# Editing a nanobody against a Rosistilla sigma 54 modulation protein

The target is the sigma 54 modulation protein / S30EA ribosomal protein from Rosistilla, possibly a single domain of it.

Target sequence: MPMQIHLVDESSNAELADYLRNRIASAVGSLKHPLEYVEVELRDDPAQPDRMRVCDIDMKLFPRGWIYVNARSDDFHNAIDLAVARAGEVIKRTVVGEA

Starting nanobody, numbered sequentially: QVQLQESGGGLVQAGGSLRLSCAASGSPIRPYTTTWYRQAPGKQREWVATMEINEPPRYASSVEGRFTLSRDNAKNTVYLQMNSLKPEDTAVYYCNLHRFGKDYWGQGTQVTVSS

Folding the sequences together gives this model.
């Protein structure tokens, strides 16, 4: 995959970083459209920092444009799954809408 | 290099209203997660309200129905409308903008609600 995936504070979350990269590569790579890079942050939800997790995803589209999605769940793996799924759906709508 | 300036705090009687403003410079606020916190003397900082870019605002149960978080992207400003104020709302209120590991804080604005 030519796209570069950057995870904020990756050293603190090595297992989650591997999981995240796999999920993004699988979801976005299969869509066959030009992303320049993806930036992700895994953080605690400020509303419930000890129970809720958030996955933020920023995508830079080629040749221009940005997509931002996030999702919340009680654990990071589920938050990643939900955010990645939302990103995939937004990309599909963006490509279809441009046609 | 986002800089935040809170304003709108002050002394108000219980049952009154105040509107806090958080004006940002150095970057558009639209892509940031916006959060208000408050801290009363001797207490831990408490979450008040959060607005993500793609969702309606969320509120702490202690303020829901009384406080409204909004933003004006053209003025680059976040607002916290506080109605039906109670003495327990007395605190320093802080505006926070968060994006990808970066946090920007205002210096806080004092809200004092007398009984």
């Amino acid at each position: 995959m030519p796209m570069q995936i950057h995870l904020v504070d990756e050293s603190s979350n090595a297992e989650l970083a591997d999981y995240l990269r796999n999920r993004i590569a699988s979801a976005v790579g299969s869509l066959k459209h030009p992303l320049e890079y993806v930036e992700v942050e895994l953080r605690d939800d400020p509303a419930q920092p000890d129970r809720m997790r958030v996955c933020d995803i920023d995508m830079k589209l080629f040749p221009r444009g940005w997509i931002y999605v996030n999702a919340r769940s009680d654990d990071f793996h589920n938050a990643i799954d939900l955010a990645v799924a939302r990103a995939g759906e937004v990309i599909k709508r963006t490509v279809v809408g441009e046609a | 290099q986002v800089q935040l300036q809170e304003s709108g705090g002050g002394l108000v009687q219980a049952g009154g209203s105040l509107r806090l403003s958080c004006a940002a410079s150095g970057s558009p606020i639209r892509p940031y997660t916006t959060t208000w916190y408050r801290q009363a003397p001797g207490k831990q900082r408490e979450w008040v309200a959060t607005m993500e870019i793609n969702e309606p605002p969320r509120y702490a149960s202690s303020v829901e129905g009384r406080f409204t978080l909004s933003r004006d992207n053209a003025k680059n400003t976040v607002y916290l409308q506080m109605n039906s104020l109670k003495p327990e709302d007395t605190a320093v209120y802080y505006c926070n903008l968060h994006r990808f590991g970066k946090d920007y804080w205002g210096q806080g604005t004092q809200v004092t609600v007398s009984s």

All structures and binding changes here are computed, and none has been checked by measurement.

## CDR2 and CDR3

The first variant, T50L, E52Q and R58L in CDR2, is far less likely to bind, by the model. In the starting design, T50 rests on target P46, while E52 and R58 form salt bridges with target R43 and D45. No reliable pose emerges, perhaps because both charges are gone.

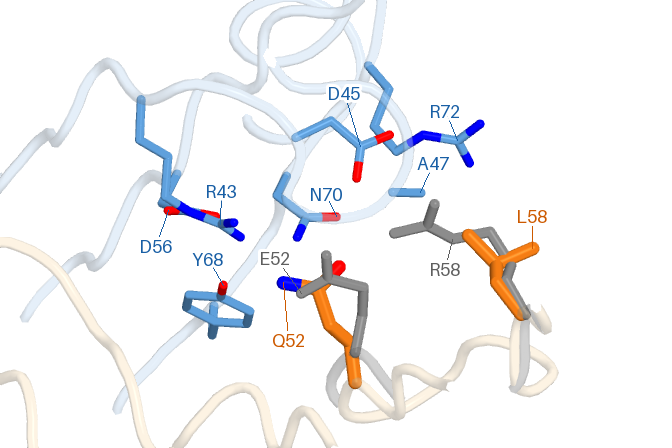
E52Q and R58L overlaid on the earlier pose near target R43, D45 and R72, with old side chains gray, new ones orange and target residues blue. The close-ups each come from a single predicted structure, whose polar contacts are dashed; some don't hold up in repeat predictions, and the text doesn't count them.

R99S with G101Y, in CDR3, is predicted to destabilize the complex greatly. Serine gives up R99's salt bridge to target D58, and tyrosine adds bulk where G101's backbone hydrogen-bonds to target E41. Either could explain why the binder cannot be placed with confidence.

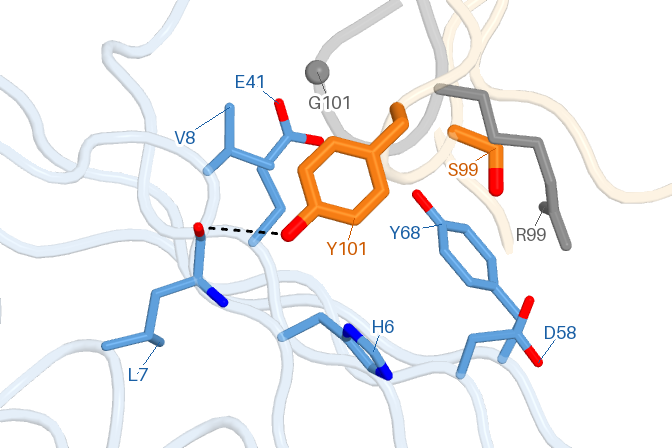
G101Y and R99S near target V8, E41 and D58.

N54V with G101H is less likely to bind, by the model. V54 turns a glancing contact into packing on target V69. H101 meets target V8 but loses the backbone bond to target E41. The E52 bridge to target R43 and H98's packing on target E41 also disappear, suggesting a wider disturbance.

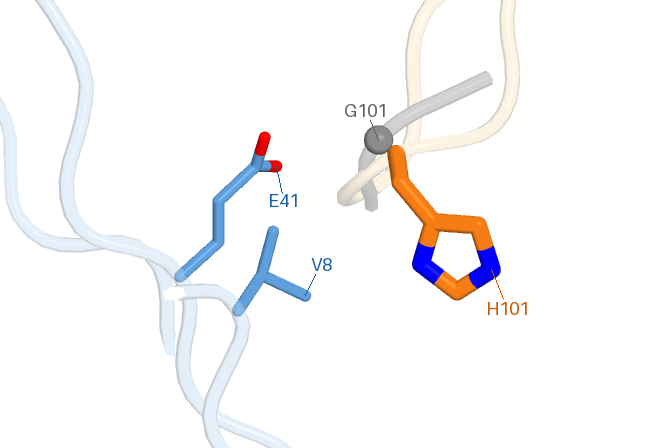
G101H beside target V8 and E41.

Together, E55D, R99H and F100N are predicted to stabilize the complex, and this variant becomes the incumbent. D55 keeps the salt bridge to target R86 but drops the one to target R72. H99 holds target D58 by a hydrogen bond instead of a salt bridge. N100 packs less widely than phenylalanine, but adds hydrogen bonds to target E39 and D58 and keeps the backbone bond to target E41. Polar groups may suit these acidic strands, though no edit can be credited alone.

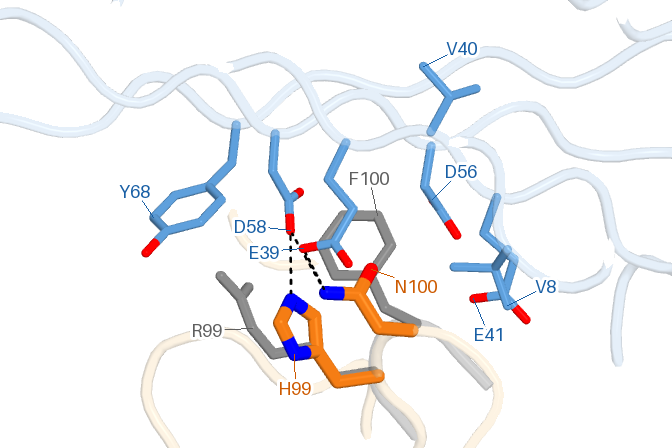
F100N and R99H near target V8, E39, E41 and D58.

By the model, N54T with R58S is much less likely to bind. In the incumbent, N54 hydrogen-bonds to the backbone of target Y68, and R58 bridges to target D45. The shorter replacements may not reach these partners, and the pose is unresolved.

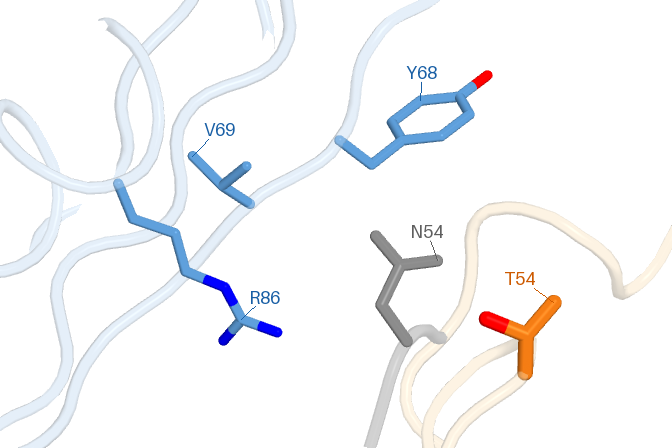
N54T overlaid on the earlier pose near target Y68, V69 and R86.

## CDR1 and the target's strands

T33E in CDR1, with N100Y, is predicted to destabilize the complex. E33 replaces a hydrogen bond to target R43 with salt bridges to target R43 and R72 and a hydrogen bond to target N70. Meanwhile E52 switches from target R43 to R72, so the two glutamates may compete. Y100 still packs on target V8 and E39, but without asparagine's side-chain hydrogen bonds.

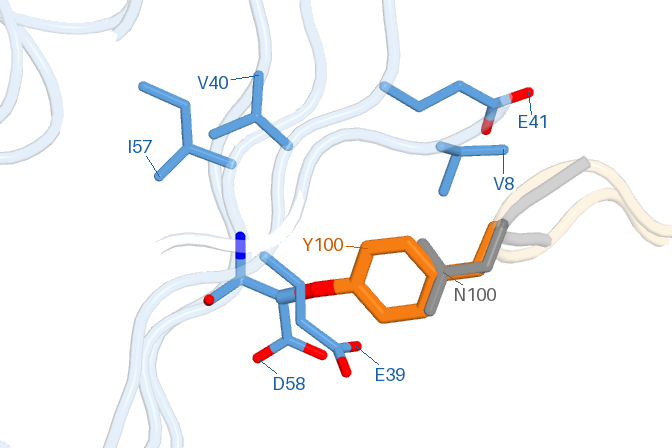
N100Y near target V8, E39, E41 and D58.

The model makes R58Y with H98N far less likely to bind. Tyrosine cannot form R58's salt bridge to target D45, and asparagine may not reproduce H98's packing on target E41 and R43. With no dependable pose, the cause remains open.

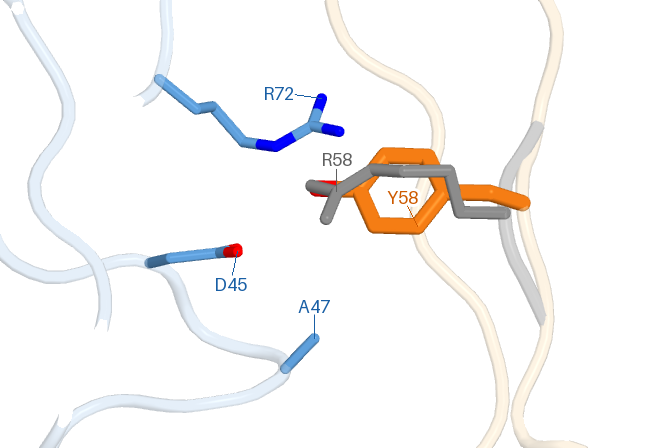
R58Y overlaid on the earlier pose near target D45, A47 and R72.

T35I, N54Q and N100L leave predicted stability about unchanged, so the incumbent stays. I35 packs on target P46, which threonine only grazed. Q54 keeps the bond to target Y68's backbone, adds one to target N70's and packs on target V69. L100 extends packing to target V40 and D58 but has no side-chain hydrogen bonds. Gains and losses may cancel.

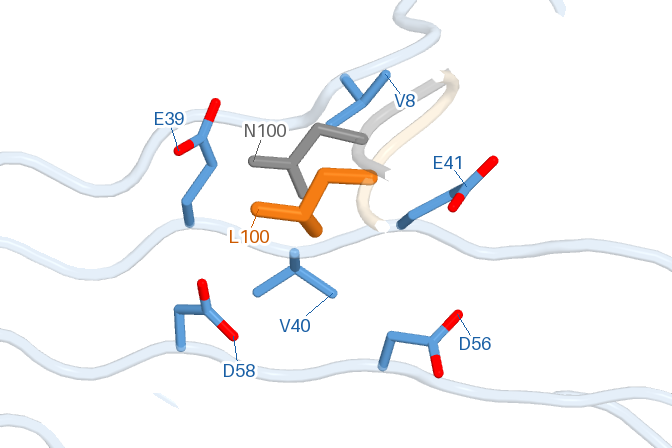
N100L near target V8, E39, V40 and D58.

E52D with N100M is more likely to bind, by the model, and becomes the incumbent. D52 keeps the hydrogen bond to target N70, moves its salt bridge from target R43 to R72, and no longer sits close to the like-charged target D56. M100 trades side-chain hydrogen bonds for packing across target V8, E39, V40, E41, D56, I57 and D58, retaining its backbone bond. Binder I53 also gains contact with target V69 and N70. Less repulsion and a flexible side chain's closer fit may both contribute.

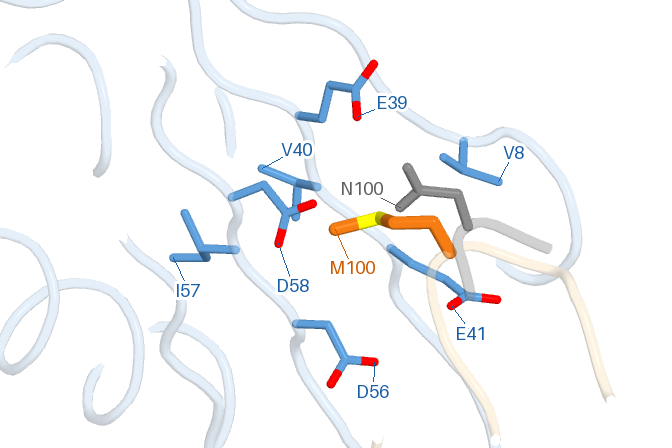
N100M among target V8, E39 to E41 and D56 to D58.

## Around target N70 and R43

A large destabilization is predicted for N54S with R58G. In this incumbent, N54 packs on target V69 and R86 and bonds to target N70's backbone, while R58 hydrogen-bonds to target Q48 and packs on target R51. Trimming both probably sacrifices these contacts, and no convincing pose remains.

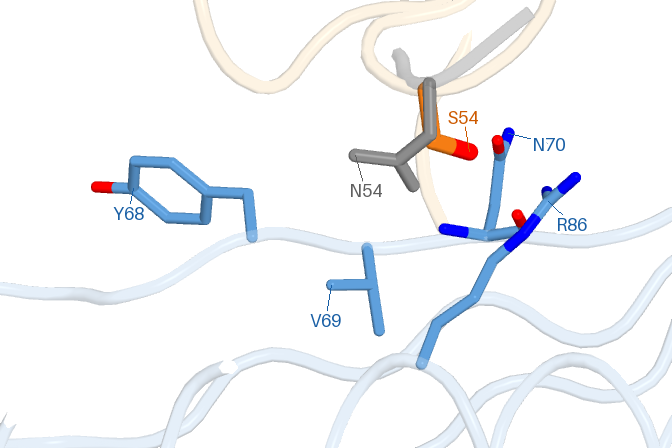
N54S overlaid on the earlier pose near target V69, N70 and R86.

The variant with T33L, T50N and H98Y is less likely to bind, by the model. L33 packs on target P46 but cannot make threonine's hydrogen bonds to target R43 and N70. N50 switches its hydrogen bond from target Q48 to D45. Y98 preserves histidine's contacts with target E41 and R43, yet G101's backbone bond to target E41 is lost. The missing hydrogen bonds plausibly outweigh the new packing.

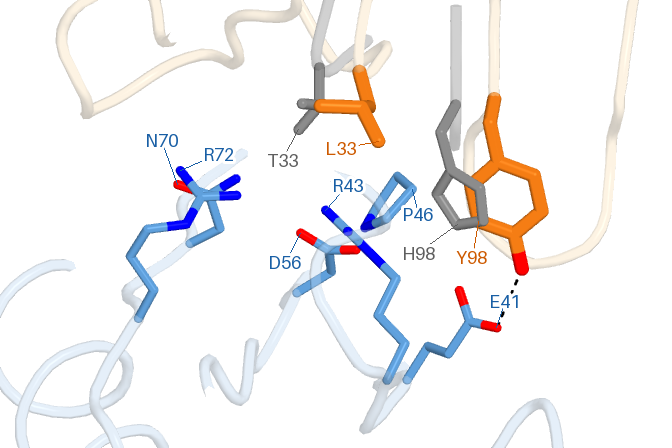
H98Y and T33L near target E41, R43, P46 and N70.

I53L, R58N and G101N are predicted to destabilize the complex severely. The pose shifts: L53 keeps target Y68 but loses target V69 and N70, N58 finds no lasting partner, and N101 only brushes target V8. Both 100 and 101 lose their backbone bonds to target E41, and T33 releases target R43, so the losses span all three loops.

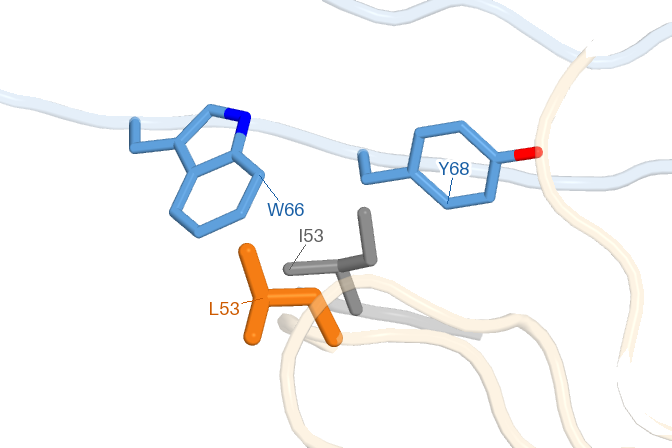
I53L near target W66 and Y68, with the old binder overlaid on the new pose.

With D52R, D55E and H98F, binding is far less likely, by the model, and the pose is uncertain. R52 puts a positive charge where aspartate paired with target R72, and F98 cannot make histidine's hydrogen bond to target E41. E55 merely restores a starting residue that bridged to target R86, making it the weaker suspect.

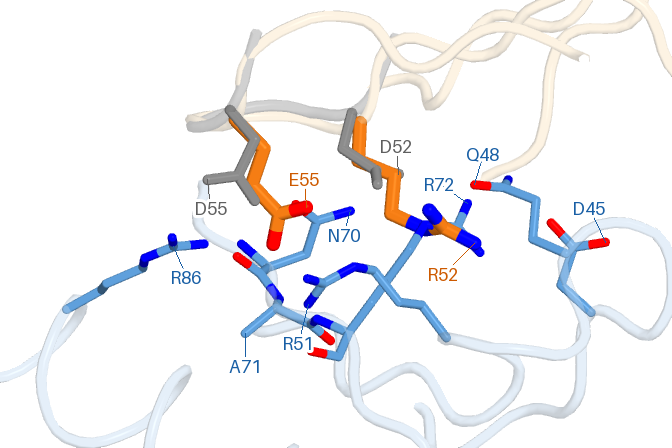
D52R and D55E overlaid on the earlier pose near target N70, R72 and R86.

N54W with R58T is predicted to be strongly destabilizing. Tryptophan may crowd the site at target V69 and R86, and threonine lacks arginine's reach toward target Q48 and R51. No trustworthy pose is available to test either idea.

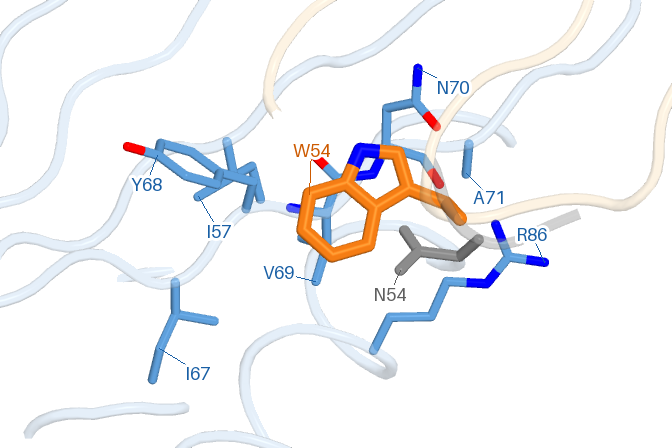
N54W overlaid on the earlier pose near target V69, N70 and R86.

For N54I with H98Q, the model finds binding less likely. I54 still packs on target V69 and R86 but loses the bond to target N70's backbone, and I53 stops packing on that residue. Q98 keeps the bond to target E41 and adds one to target R43, which D52 now also bridges. These gains apparently fail to offset the looser hold on target N70.

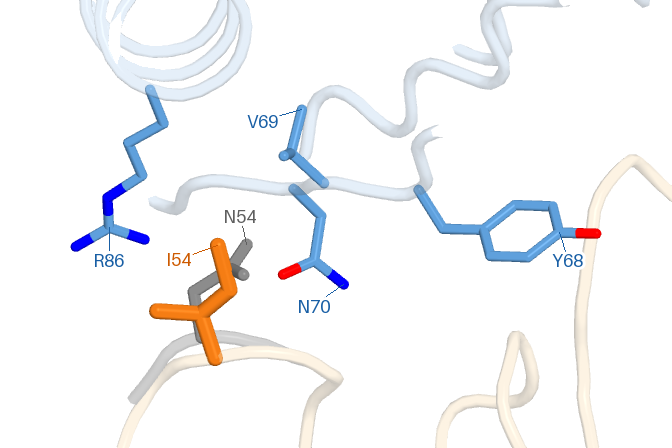
N54I near target V69, N70 and R86.

## Target Y68 and its surroundings

R30D, D55N and R58Y make binding much less likely, by the model. The edits replace the arginine that packs on target Y68, neutralize the partner of target R86, and remove the arginine bonded to target Q48. The binder has no well-defined placement, so their effects cannot be separated.

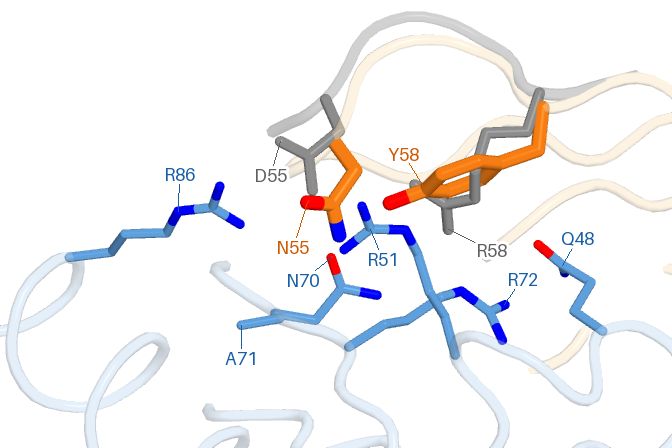
R58Y and D55N overlaid on the earlier pose near target Q48, R51 and R86.

P31F with H98Y is predicted to destabilize the complex substantially. F31 packs on target Y68 as proline did, and Y98 retains target E41 and R43. H99 gains contact with target Y68, while T33 loses its bond to target R43. These modest contact changes do not explain so large a drop.

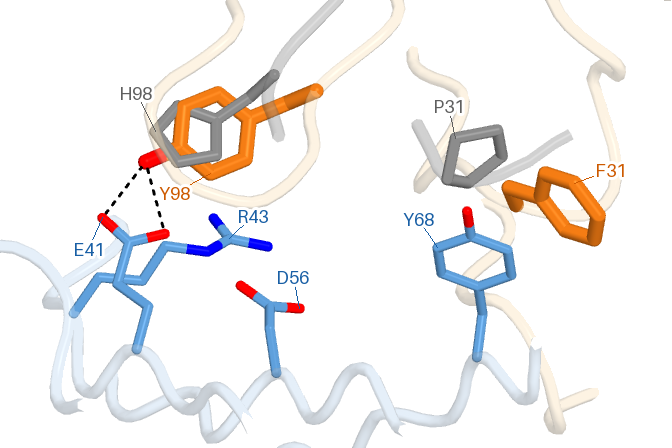
H98Y and P31F near target E41, R43 and Y68.

T33I with N54R is less likely to bind, by the model. The binder adopts a different pose, with I33 on target K60 and W66, and R54 on target H6 and Y37 and bridged to target E39. Losing the hydrogen bonds to target R43 and N70 may have weakened the original arrangement.

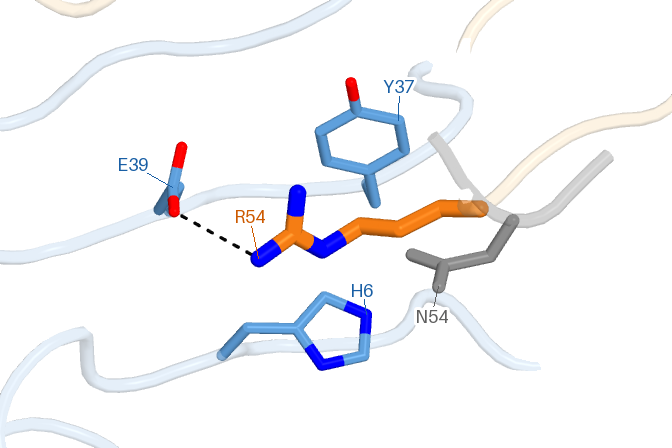
N54R near target H6, Y37 and E39, with the old binder overlaid on the new pose.

## What the target wants

The best design carries E52D, E55D, R99H and F100M relative to the start. It has a confidently modelled interface and is predicted to be far more likely to bind.

Final sequence: QVQLQESGGGLVQAGGSLRLSCAASGSPIRPYTTTWYRQAPGKQREWVATMDINDPPRYASSVEGRFTLSRDNAKNTVYLQMNSLKPEDTAVYYCNLHHMGKDYWGQGTQVTVSS

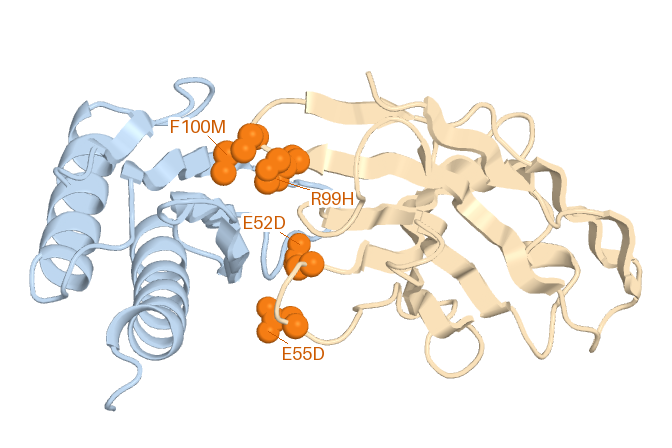
The final complex, with the target pale blue, the binder pale orange and changed side chains as orange spheres.

Every variant combines edits, so preferences at single positions are inferences. In CDR3, the predictions favor a flexible methionine at 100 lying across the target's strands, histidines at 98 and 99 bonding to target E41 and D58, and glycine at 101. The backbones of 100 and 101 hold target E41.

In CDR2, they favor aspartates at 52 and 55 facing target R72 and R86, isoleucine at 53 along target Y68 to N70, and an amide at 54 to bond with that strand's backbone. Binder T33 supplies a small hydroxyl for target R43 and N70, while R30 and P31 rest on target Y68.

The predictions argue most consistently against replacing binder R58: despite its positive neighbors on the target, every variant lacking it fares far worse. They also disfavor side chains at 101, tyrosine at 98, a positive charge at 52, and hydrophobic replacements at 33 or 54 that give up hydrogen bonds.